Q: What surface does this nanobody cover on its target, an Lrp/AsnC family leucine-responsive transcriptional regulator from Pedobacter duraquae?

Target: MITQSESTMSKKQEKLDQTDIDILNILQEDGSKTQKEIAGILRRPISGIYDRLKKLERLCGIDRYHIKLDRTKFQKSFDVQILVRLKNNDAGAISSFKTMIQDLPSIYECCRMSGSWDFVLKGNFKYVGELRQLIEHDFEKCPLIKRTAQLIILDKVEFSRPVSLDDIDGIGQDTNNFGPAYTRFYKPLTAN

Starting nanobody: EVQLQASGGGLVQAGGSLRLSCAASGSIRSFNILAWYRQSPGKERELVAKSLNDYLEYADSVKGRFTISNDAAKNTVDLQMNSLKPEDTAVYYCNAYRFRSSRSGGPSYDVWGQGTQVTVSS

Predicted structure:
Amino acid sequence: MITQSESTMSKKQEKLDQTDIDILNILQEDGSKTQKEIAGILRRPISGIYDRLKKLERLCGIDRYHIKLDRTKFQKSFDVQILVRLKNNDAGAISSFKTMIQDLPSIYECCRMSGSWDFVLKGNFKYVGELRQLIEHDFEKCPLIKRTAQLIILDKVEFSRPVSLDDIDGIGQDTNNFGPAYTRFYKPLTAN
Amino acid sequence: EVQLQASGGGLVQAGGSLRLSCAASGSIRSFNILAWYRQSPGKERELVAKSLNDYLEYADSVKGRFTISNDAAKNTVDLQMNSLKPEDTAVYYCNAYRFRSSRSGGPSYDVWGQGTQVTVSS
């Protein structure tokens, strides 16, 4: 009885119920909501919301929070997509490239690509001289890079799409099952 | 300001070996790329060997014969040259390059050492 009760509690603690899902949806819409605000929205005691938030942070991979700044309040800048082809595609070259780009000040995103290009980077630059320094000097010195192409981003259509919570078992699953319908519904959320 | 000092050059017969060493006045770990170049009279400077962390690149003419390495404890960048040929005769220069740092925001930094003469007789 005690052993069976303990096992049941463990399995129950690993499941998300509807209140947990409602909390996640509130936070996906506005991550600044306080525990008090969430409790008010759901008409539940604050202590219950606190306990659930601790569970959700552990189980659902909430690893950090970010603010989003309005760039128009700051210095003018522009975004660039940089396509990169490496000289070699072995694991050592790929690992070294990933390490290198993480230290570059203007680069904020790196995607490994299929096809003719090995990586797509996104960077933000204050003026053309910064971009030229990266391409013509830093990348020119780099032994990994065969060639690059630069695409200045002229405009963005920004919108937010929350993670669908309709199928909890599917969250964080490996996408090696490439059925057309399945693939079409798992769009990356890192595109800005 | 970091300074690089290359040493270990000299005269050697074909088939011989030399080890070049480049000592830095500051930490070589602060640089992203460490390299050796060479220049023969009347020719442009050419790459011999380059490293970005553990990734190594060699000129085709020296592959299998030359090895670049570094020693953080000795604060040096070394070039082991084996099976030397008369065509390897040149002044050899070491180079260190640092990208702009995302953390410090300092500028990129490109430092060259004084050359050391290598002469390979037939």
């Amino acid at each position: 009885m005690i052993t069976q009760s303990e096992s049941t509690m463990s399995k129950k603690q690993e499941k998300l119920d509807q209140t947990d899902i409602d909390i996640l949806n509130i936070l996906q819409e506005d991550g600044s909501k306080t525990q008090k605000e969430i409790a008010g929205i759901l008409r539940r005691p604050i202590s219950g919301i606190y306990d659930r938030l601790k569970k959700l942070e552990r189980l659902c991979g909430i690893d950090r929070y970010h603010i989003k700044l309005d760039r128009t309040k700051f210095q003018k800048s522009f975004d660039v997509q940089i396509l990169v082809r490496l000289k070699n595609n072995d694991a050592g070259a790929i690992s070294s490239f990933k390490t290198m780009i993480q230290d570059l000040p203007s680069i904020y995103e790196c995607c490994r690509m299929s096809g003719s290009w090995d990586f797509v980077l996104k960077g933000n630059f204050k003026y053309v001289g910064e971009l030229r320094q990266l391409i013509e000097h830093d990348f020119e010195k780099c032994p990994l890079i065969k060639r690059t192409a630069q695409l200045i981003i002229l405009d963005k259509v920004e919108f937010s799409r929350p993670v669908s919570l309709d199928d909890i078992d599917g969250i964080g699953q490996d996408t090696n099952n490439f059925g057309p319908a399945y693939t079409r519904f798992y769009k990356p959320l890192t595109a800005n | 300001e970091v300074q690089l000092q290359a040493s270990g050059g000299g005269l050697v017969q074909a088939g011989g070996s030399l080890r070049l060493s480049c000592a830095a006045s500051g930490s070589i770990r602060s640089f992203n790329i460490l390299a050796w170049y060479r220049q023969s009279p009347g020719k442009e400077r050419e790459l011999v060997a380059k490293s970005l962390n553990d990734y190594l690149e060699y000129a085709d003419s020296v592959k299998g014969r030359f090895t670049i390495s570094n020693d953080a404890a000795k604060n040096t960048v070394d070039l082991q040259m084996n099976s030397l040929k008369p065509e390897d005769t040149a002044v050899y220069y070491c180079n260190a390059y640092r990208f702009r740092s995302s953390r410090s925001g300092g500028p990129s930094y490109d430092v060259w050492g004084q050359g050391t003469q290598v002469t390979v007789s037939s």

A: It covers two helical stretches and their neighboring loops, where the target's hydrophobic M100, L104, P143 and L144 lie beside charged K87, D138 and K141. Numbering runs sequentially along each chain, without an antibody scheme. All structures and binding outcomes here are computed predictions, not measurements.

Q: The first step changes the binder's L to N at position 56 and S to G at position 104. Keep, cut, or indifferent?

A: Keep; predicted binding improves, making this the baseline, the best design so far. Neither position touches the target steadily, before or after. Elsewhere, binder N53 gains hydrogen bonds to target S96, while contacts with target K141, L104 and E130 are lost. The effect may be indirect, through loop shape.

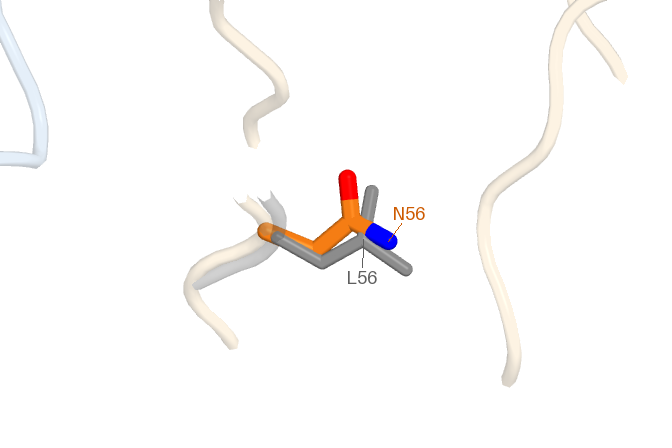
L to N at position 56, with no target residue near enough to draw; close-ups show old side chains gray, new ones orange and target residues blue. Dashes in these pictures mark polar contacts in a single prediction; a bond that most other predictions lack is treated as absent in the text.

Q: How do Y to N at position 97 and S to N at position 101, both in CDR3, affect binding strength?

A: Predicted strength decreases sharply, and no reliable bound structure emerges. Binder Y97 lies against target D138 and K141, hydrogen bonding to D138, while binder S101 meets L134 and D138. Losing the aromatic ring is a plausible cause, but the replacements are not separated.

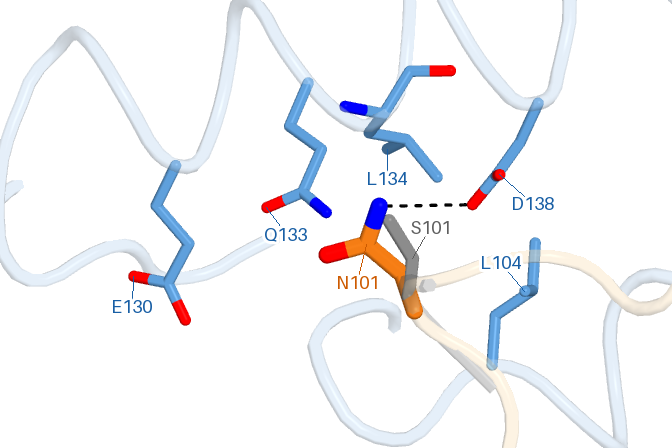
S to N at position 101, near target L104, L134 and D138.

Q: Is R to H at position 100, with S to N at position 101, a downgrade?

A: No, a predicted upgrade, and the new baseline. Binder H100 retains arginine's contacts with target Q133 and D138. Binder N101 keeps L134 and its backbone bond to D138, trades the side-chain bond there for hydrogen bonds to S106, and reaches L104. Its longer amide seems to suit this partly polar spot, though histidine may share the credit. This also points to position 97 as the previous step's problem.

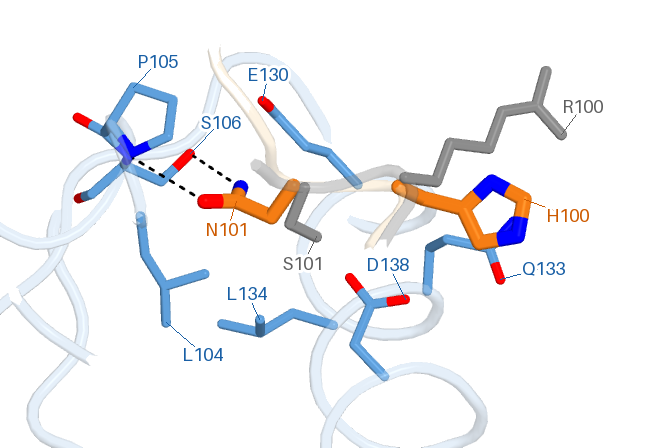
R to H at position 100 and S to N at position 101, near target S106, Q133 and D138.

Q: Are L to I at position 52 and F to N at position 99 beneficial for engaging the target?

A: No, they are predicted to be strongly detrimental, with no credible docking. Binder L52, in CDR2, rests on target M100, P143 and L144; binder F99, in CDR3, covers M100, L104 and D138. Moving a branch and substituting a small amide for a ring probably spoil this largely hydrophobic fit.

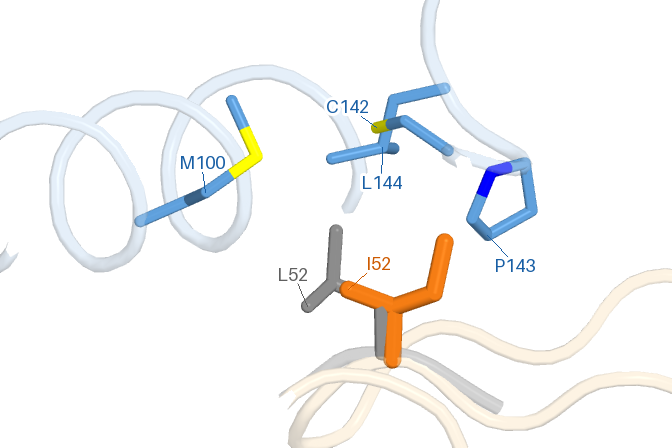
L to I at position 52, overlaid on the earlier pose beside target M100, P143 and L144.

Q: Would I to K at position 33 and S to D at position 102 help or hurt?

A: Hurt, badly, in the prediction; the complex has no dependable arrangement. Binder I33, in CDR1, leans on target K141 and P143, and binder S102 only grazes D103 and P105. Each replacement could put like charges together, lysine near K141 and aspartate near D103.

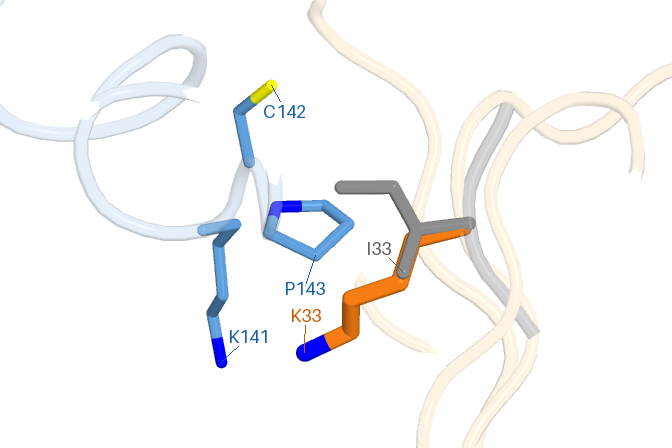
I to K at position 33, overlaid on the earlier pose beside target K141 and P143.

Q: What is the call on Y to F at position 55 and N to H at position 101?

A: Cut; predicted binding worsens. Binder F55 still lies against target A93 and L144 but lacks the hydroxyl that bonds to N88. Binder H101 picks up F125 and E130 while giving up L104 and the S106 hydrogen bonds. The added packing apparently cannot repay the lost polar contacts.

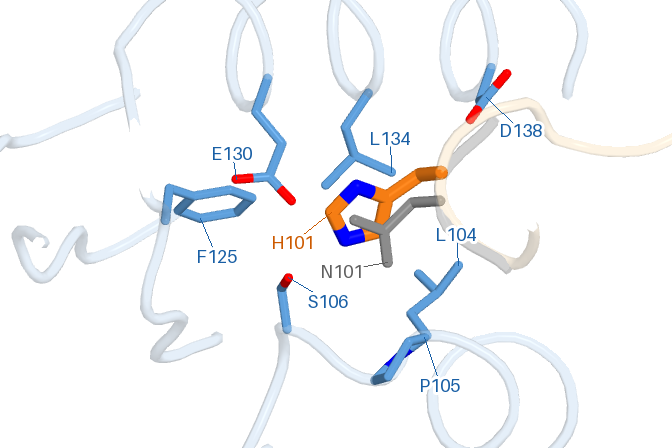
N to H at position 101, among target S106, F125, E130 and L134.

Q: What is the impact of Y to R at position 55 and N to F at position 101?

A: Computed binding strength falls steeply, leaving no trustworthy pose. Arginine would bring charge to target A93 and L144, and phenylalanine's side chain cannot hydrogen bond to target S106. Either could be responsible.

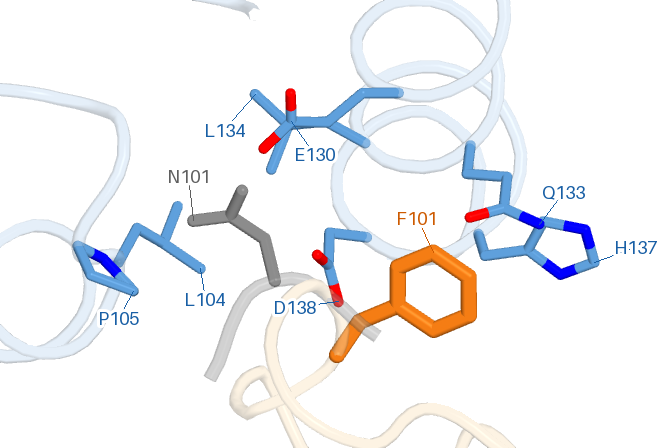
N to F at position 101, near target L104, L134 and D138.

Q: Should I to V at position 33, with Y to P at position 97, count as a downgrade?

A: Yes, a large predicted downgrade. Binder V33 slips from target K141 toward C142, and binder P97 touches H137 and K141 but loses D138. The whole binder shifts, separating its L52 from target M100 and breaking its hydrogen bonds to S96. Smaller side chains may fail to hold it in register.

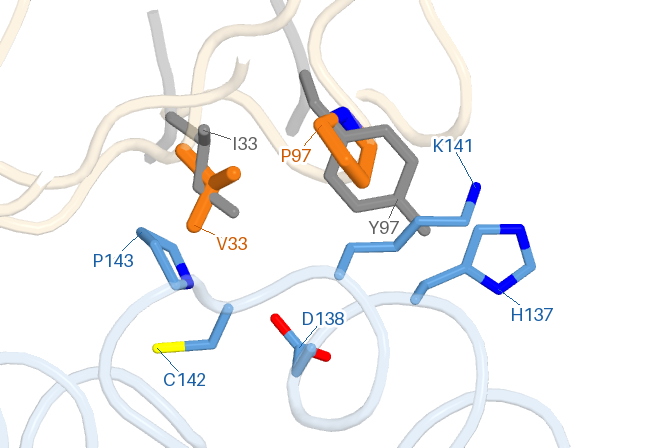
I to V at position 33 and Y to P at position 97, near target H137, K141 and P143.

Q: Can N to T at position 53 and E to Q at position 57 be regarded as beneficial?

A: No, the prediction is detrimental. Binder N53 hydrogen bonds to target S96 and contacts T99, whereas threonine merely brushes T99. Binder Q57 stays on target P143 but, being neutral, loses the salt bridge to K87. Both CDR2 losses could contribute.

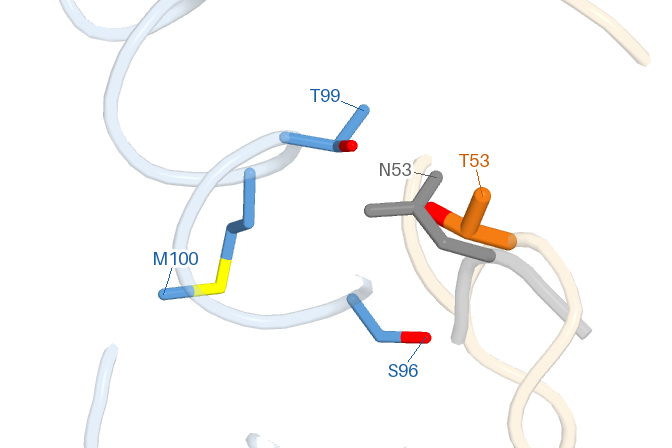
N to T at position 53, beside target S96, T99 and M100.

Q: Do F to Y at position 99 and R to K at position 103 help or hurt?

A: They hurt predicted binding greatly. Binder Y99 keeps phenylalanine's partners, while binder K103 leaves target P105 and makes a backbone hydrogen bond with D103. Binder N101 loses target L104 and a bond to S106. The extra hydroxyl might disturb the loop, but the contacts do not clearly explain so large a drop.

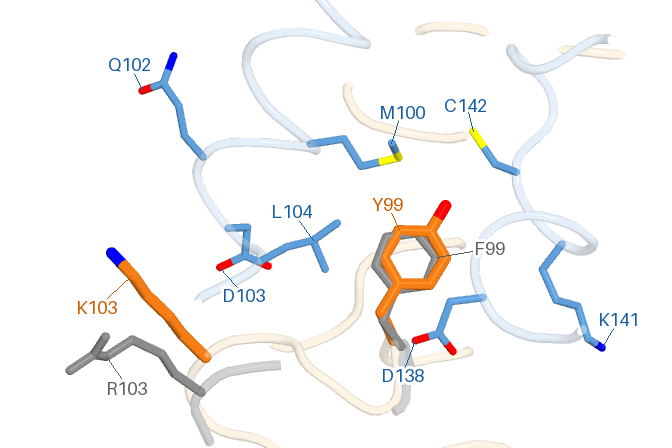
F to Y at position 99 and R to K at position 103, with target M100, D103 and L104.

Q: Keep or cut L to R at position 52 with F to Y at position 99?

A: Cut; modelled binding is far worse, with no convincing complex. Arginine would carry a charge into the greasy patch of target M100, P143 and L144, and tyrosine adds a polar group nearby.

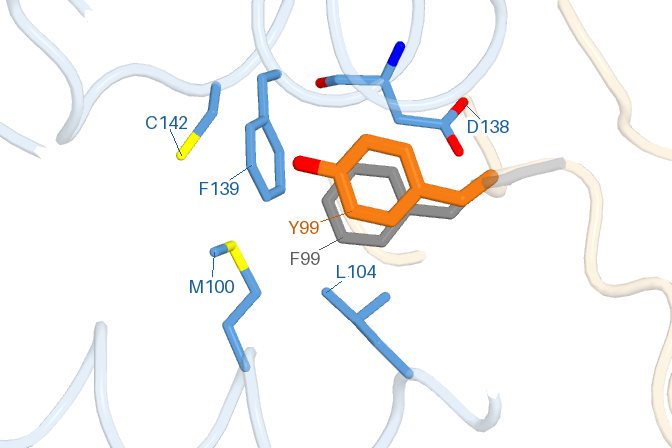
F to Y at position 99, overlaid on the earlier pose near target M100, L104 and D138.

Q: What happens to binding strength with L to K at position 52 and F to L at position 99?

A: It is predicted to decrease greatly, again without a reliable pose. Lysine presents the same charge problem as arginine. Leucine stays hydrophobic but lacks the flat ring that spans target M100, L104 and D138.

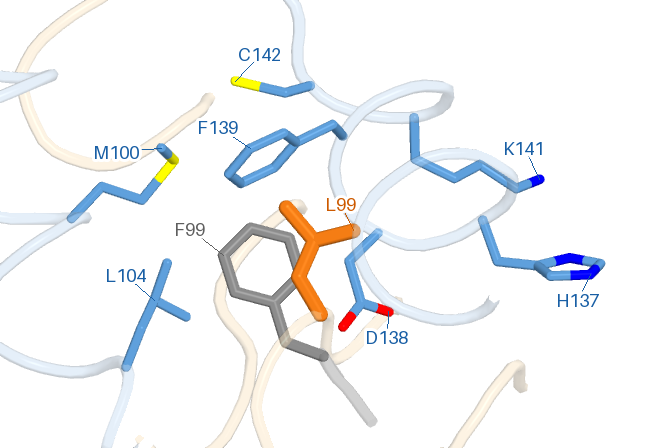
F to L at position 99, overlaid on the earlier pose near target M100, L104 and D138.

Q: Is F to V at position 99, with H to R at position 100, a downgrade?

A: Yes, a severe one by prediction. Binder V99 no longer reaches target M100, and binder R100 moves to P105, abandoning Q133 and D138. Since an earlier baseline accommodates that arginine, the undersized valine is the likelier cause.

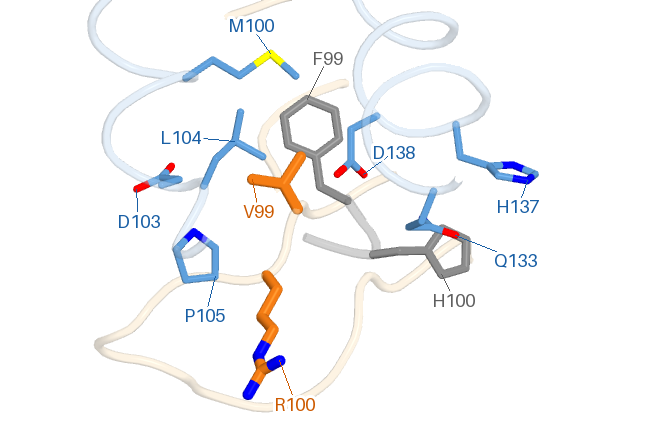
F to V at position 99 and H to R at position 100, near target M100, P105 and D138.

Q: Are L to M at position 52 and Y to N at position 97 beneficial?

A: No, they are computed to be highly detrimental, and the binder finds no clear placement. Methionine could plausibly suit target M100 and P143, but it comes with the already suspect loss of the ring against D138 and K141, so its own effect is unknown.

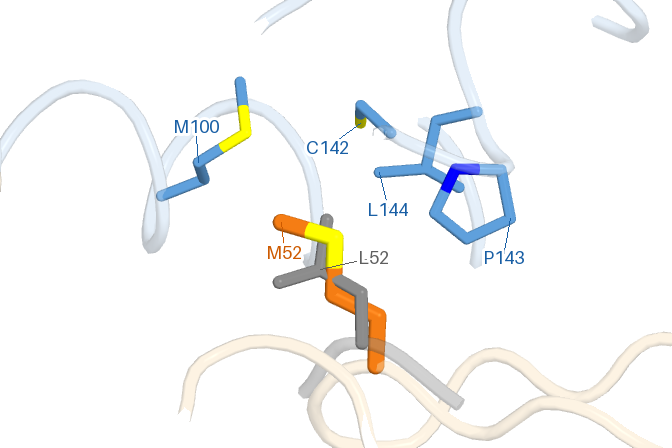
L to M at position 52, overlaid with target M100, P143 and L144.

Q: Would F to V at position 99 and S to I at position 102 help or hurt?

A: Hurt; expected binding is far weaker, and no settled complex appears. Binder S102 has little target contact to lose, although isoleucine could crowd the loop. Removing the ring from target M100 and L104 is the recurring suspect.

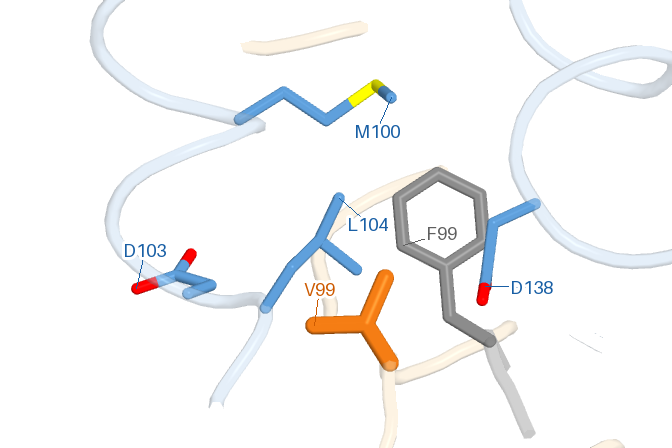
F to V at position 99, near target M100, D103, L104 and D138.

Q: What is the call on N to L at position 53 and R to W at position 103?

A: Keep; predicted binding improves, and this becomes the baseline. Binder L53 gives up hydrogen bonds to target S96 but lies against S96, T99 and now M100, apparently extending the hydrophobic cover. Binder W103 stays on target P105, and aromatic rings often stack well on proline. Either or both may supply the gain.

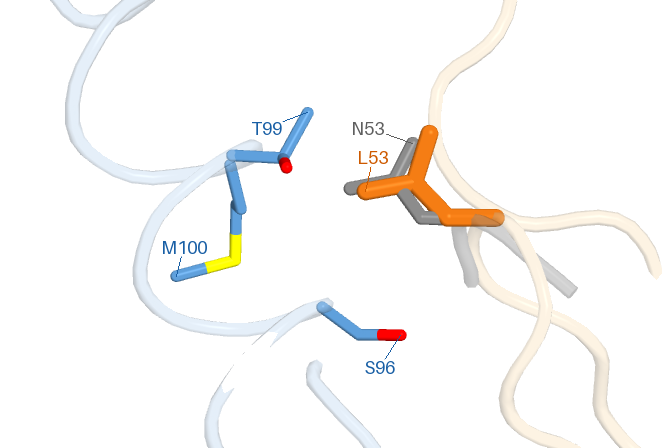
N to L at position 53, against target S96, T99 and M100.

Q: How do I to L at position 33 and Y to H at position 97 affect binding strength?

A: Predicted strength decreases markedly. Binder L33 keeps target K141 but loses P143. Binder H97 hydrogen bonds to H137, D138 and K141 yet no longer packs against D138, and binder N101 loses L104 and L134. More hydrogen bonds at position 97 seem a poor exchange for that packing.

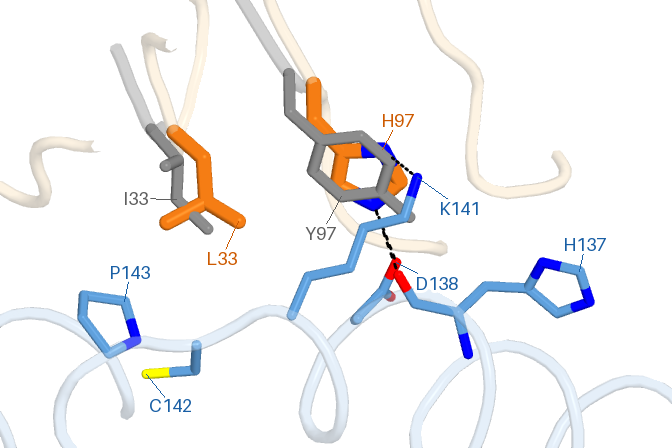
I to L at position 33 and Y to H at position 97, near target D138, K141 and P143.

Q: Which design comes out best overall?

A: The one carrying N56, G104, H100, N101, L53 and W103. It has a confidently modelled interface and is predicted to bind far better than the start.

Final nanobody: EVQLQASGGGLVQAGGSLRLSCAASGSIRSFNILAWYRQSPGKERELVAKSLLDYNEYADSVKGRFTISNDAAKNTVDLQMNSLKPEDTAVYYCNAYRFHNSWGGGPSYDVWGQGTQVTVSS

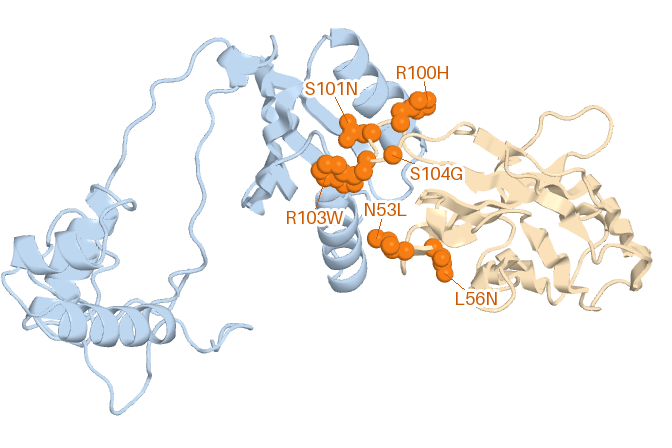
The final complex, with the target pale blue, the binder pale orange and side chains that differ from the start as orange spheres.

Q: What does this target want from a binder?

A: The predictions favor hydrophobic cover around target M100, L104 and P143, supplied by binder I33, L52, L53 and F99, with W103 on target P105. Around that core they favor residues that both pack and hydrogen bond: binder Y55 at target N88, Y97 and H100 at D138, and N101 at S106. Acidic binder E57 and D110 pair with target K87 and K141.

They disfavor charges at binder positions 33, 52 and 55, rings at 101, and neutralizing 57. Every variant altering 33, 52, 97 or 99 fares far worse, even with conservative replacements. Because all replacements come in pairs, these individual preferences remain inferences.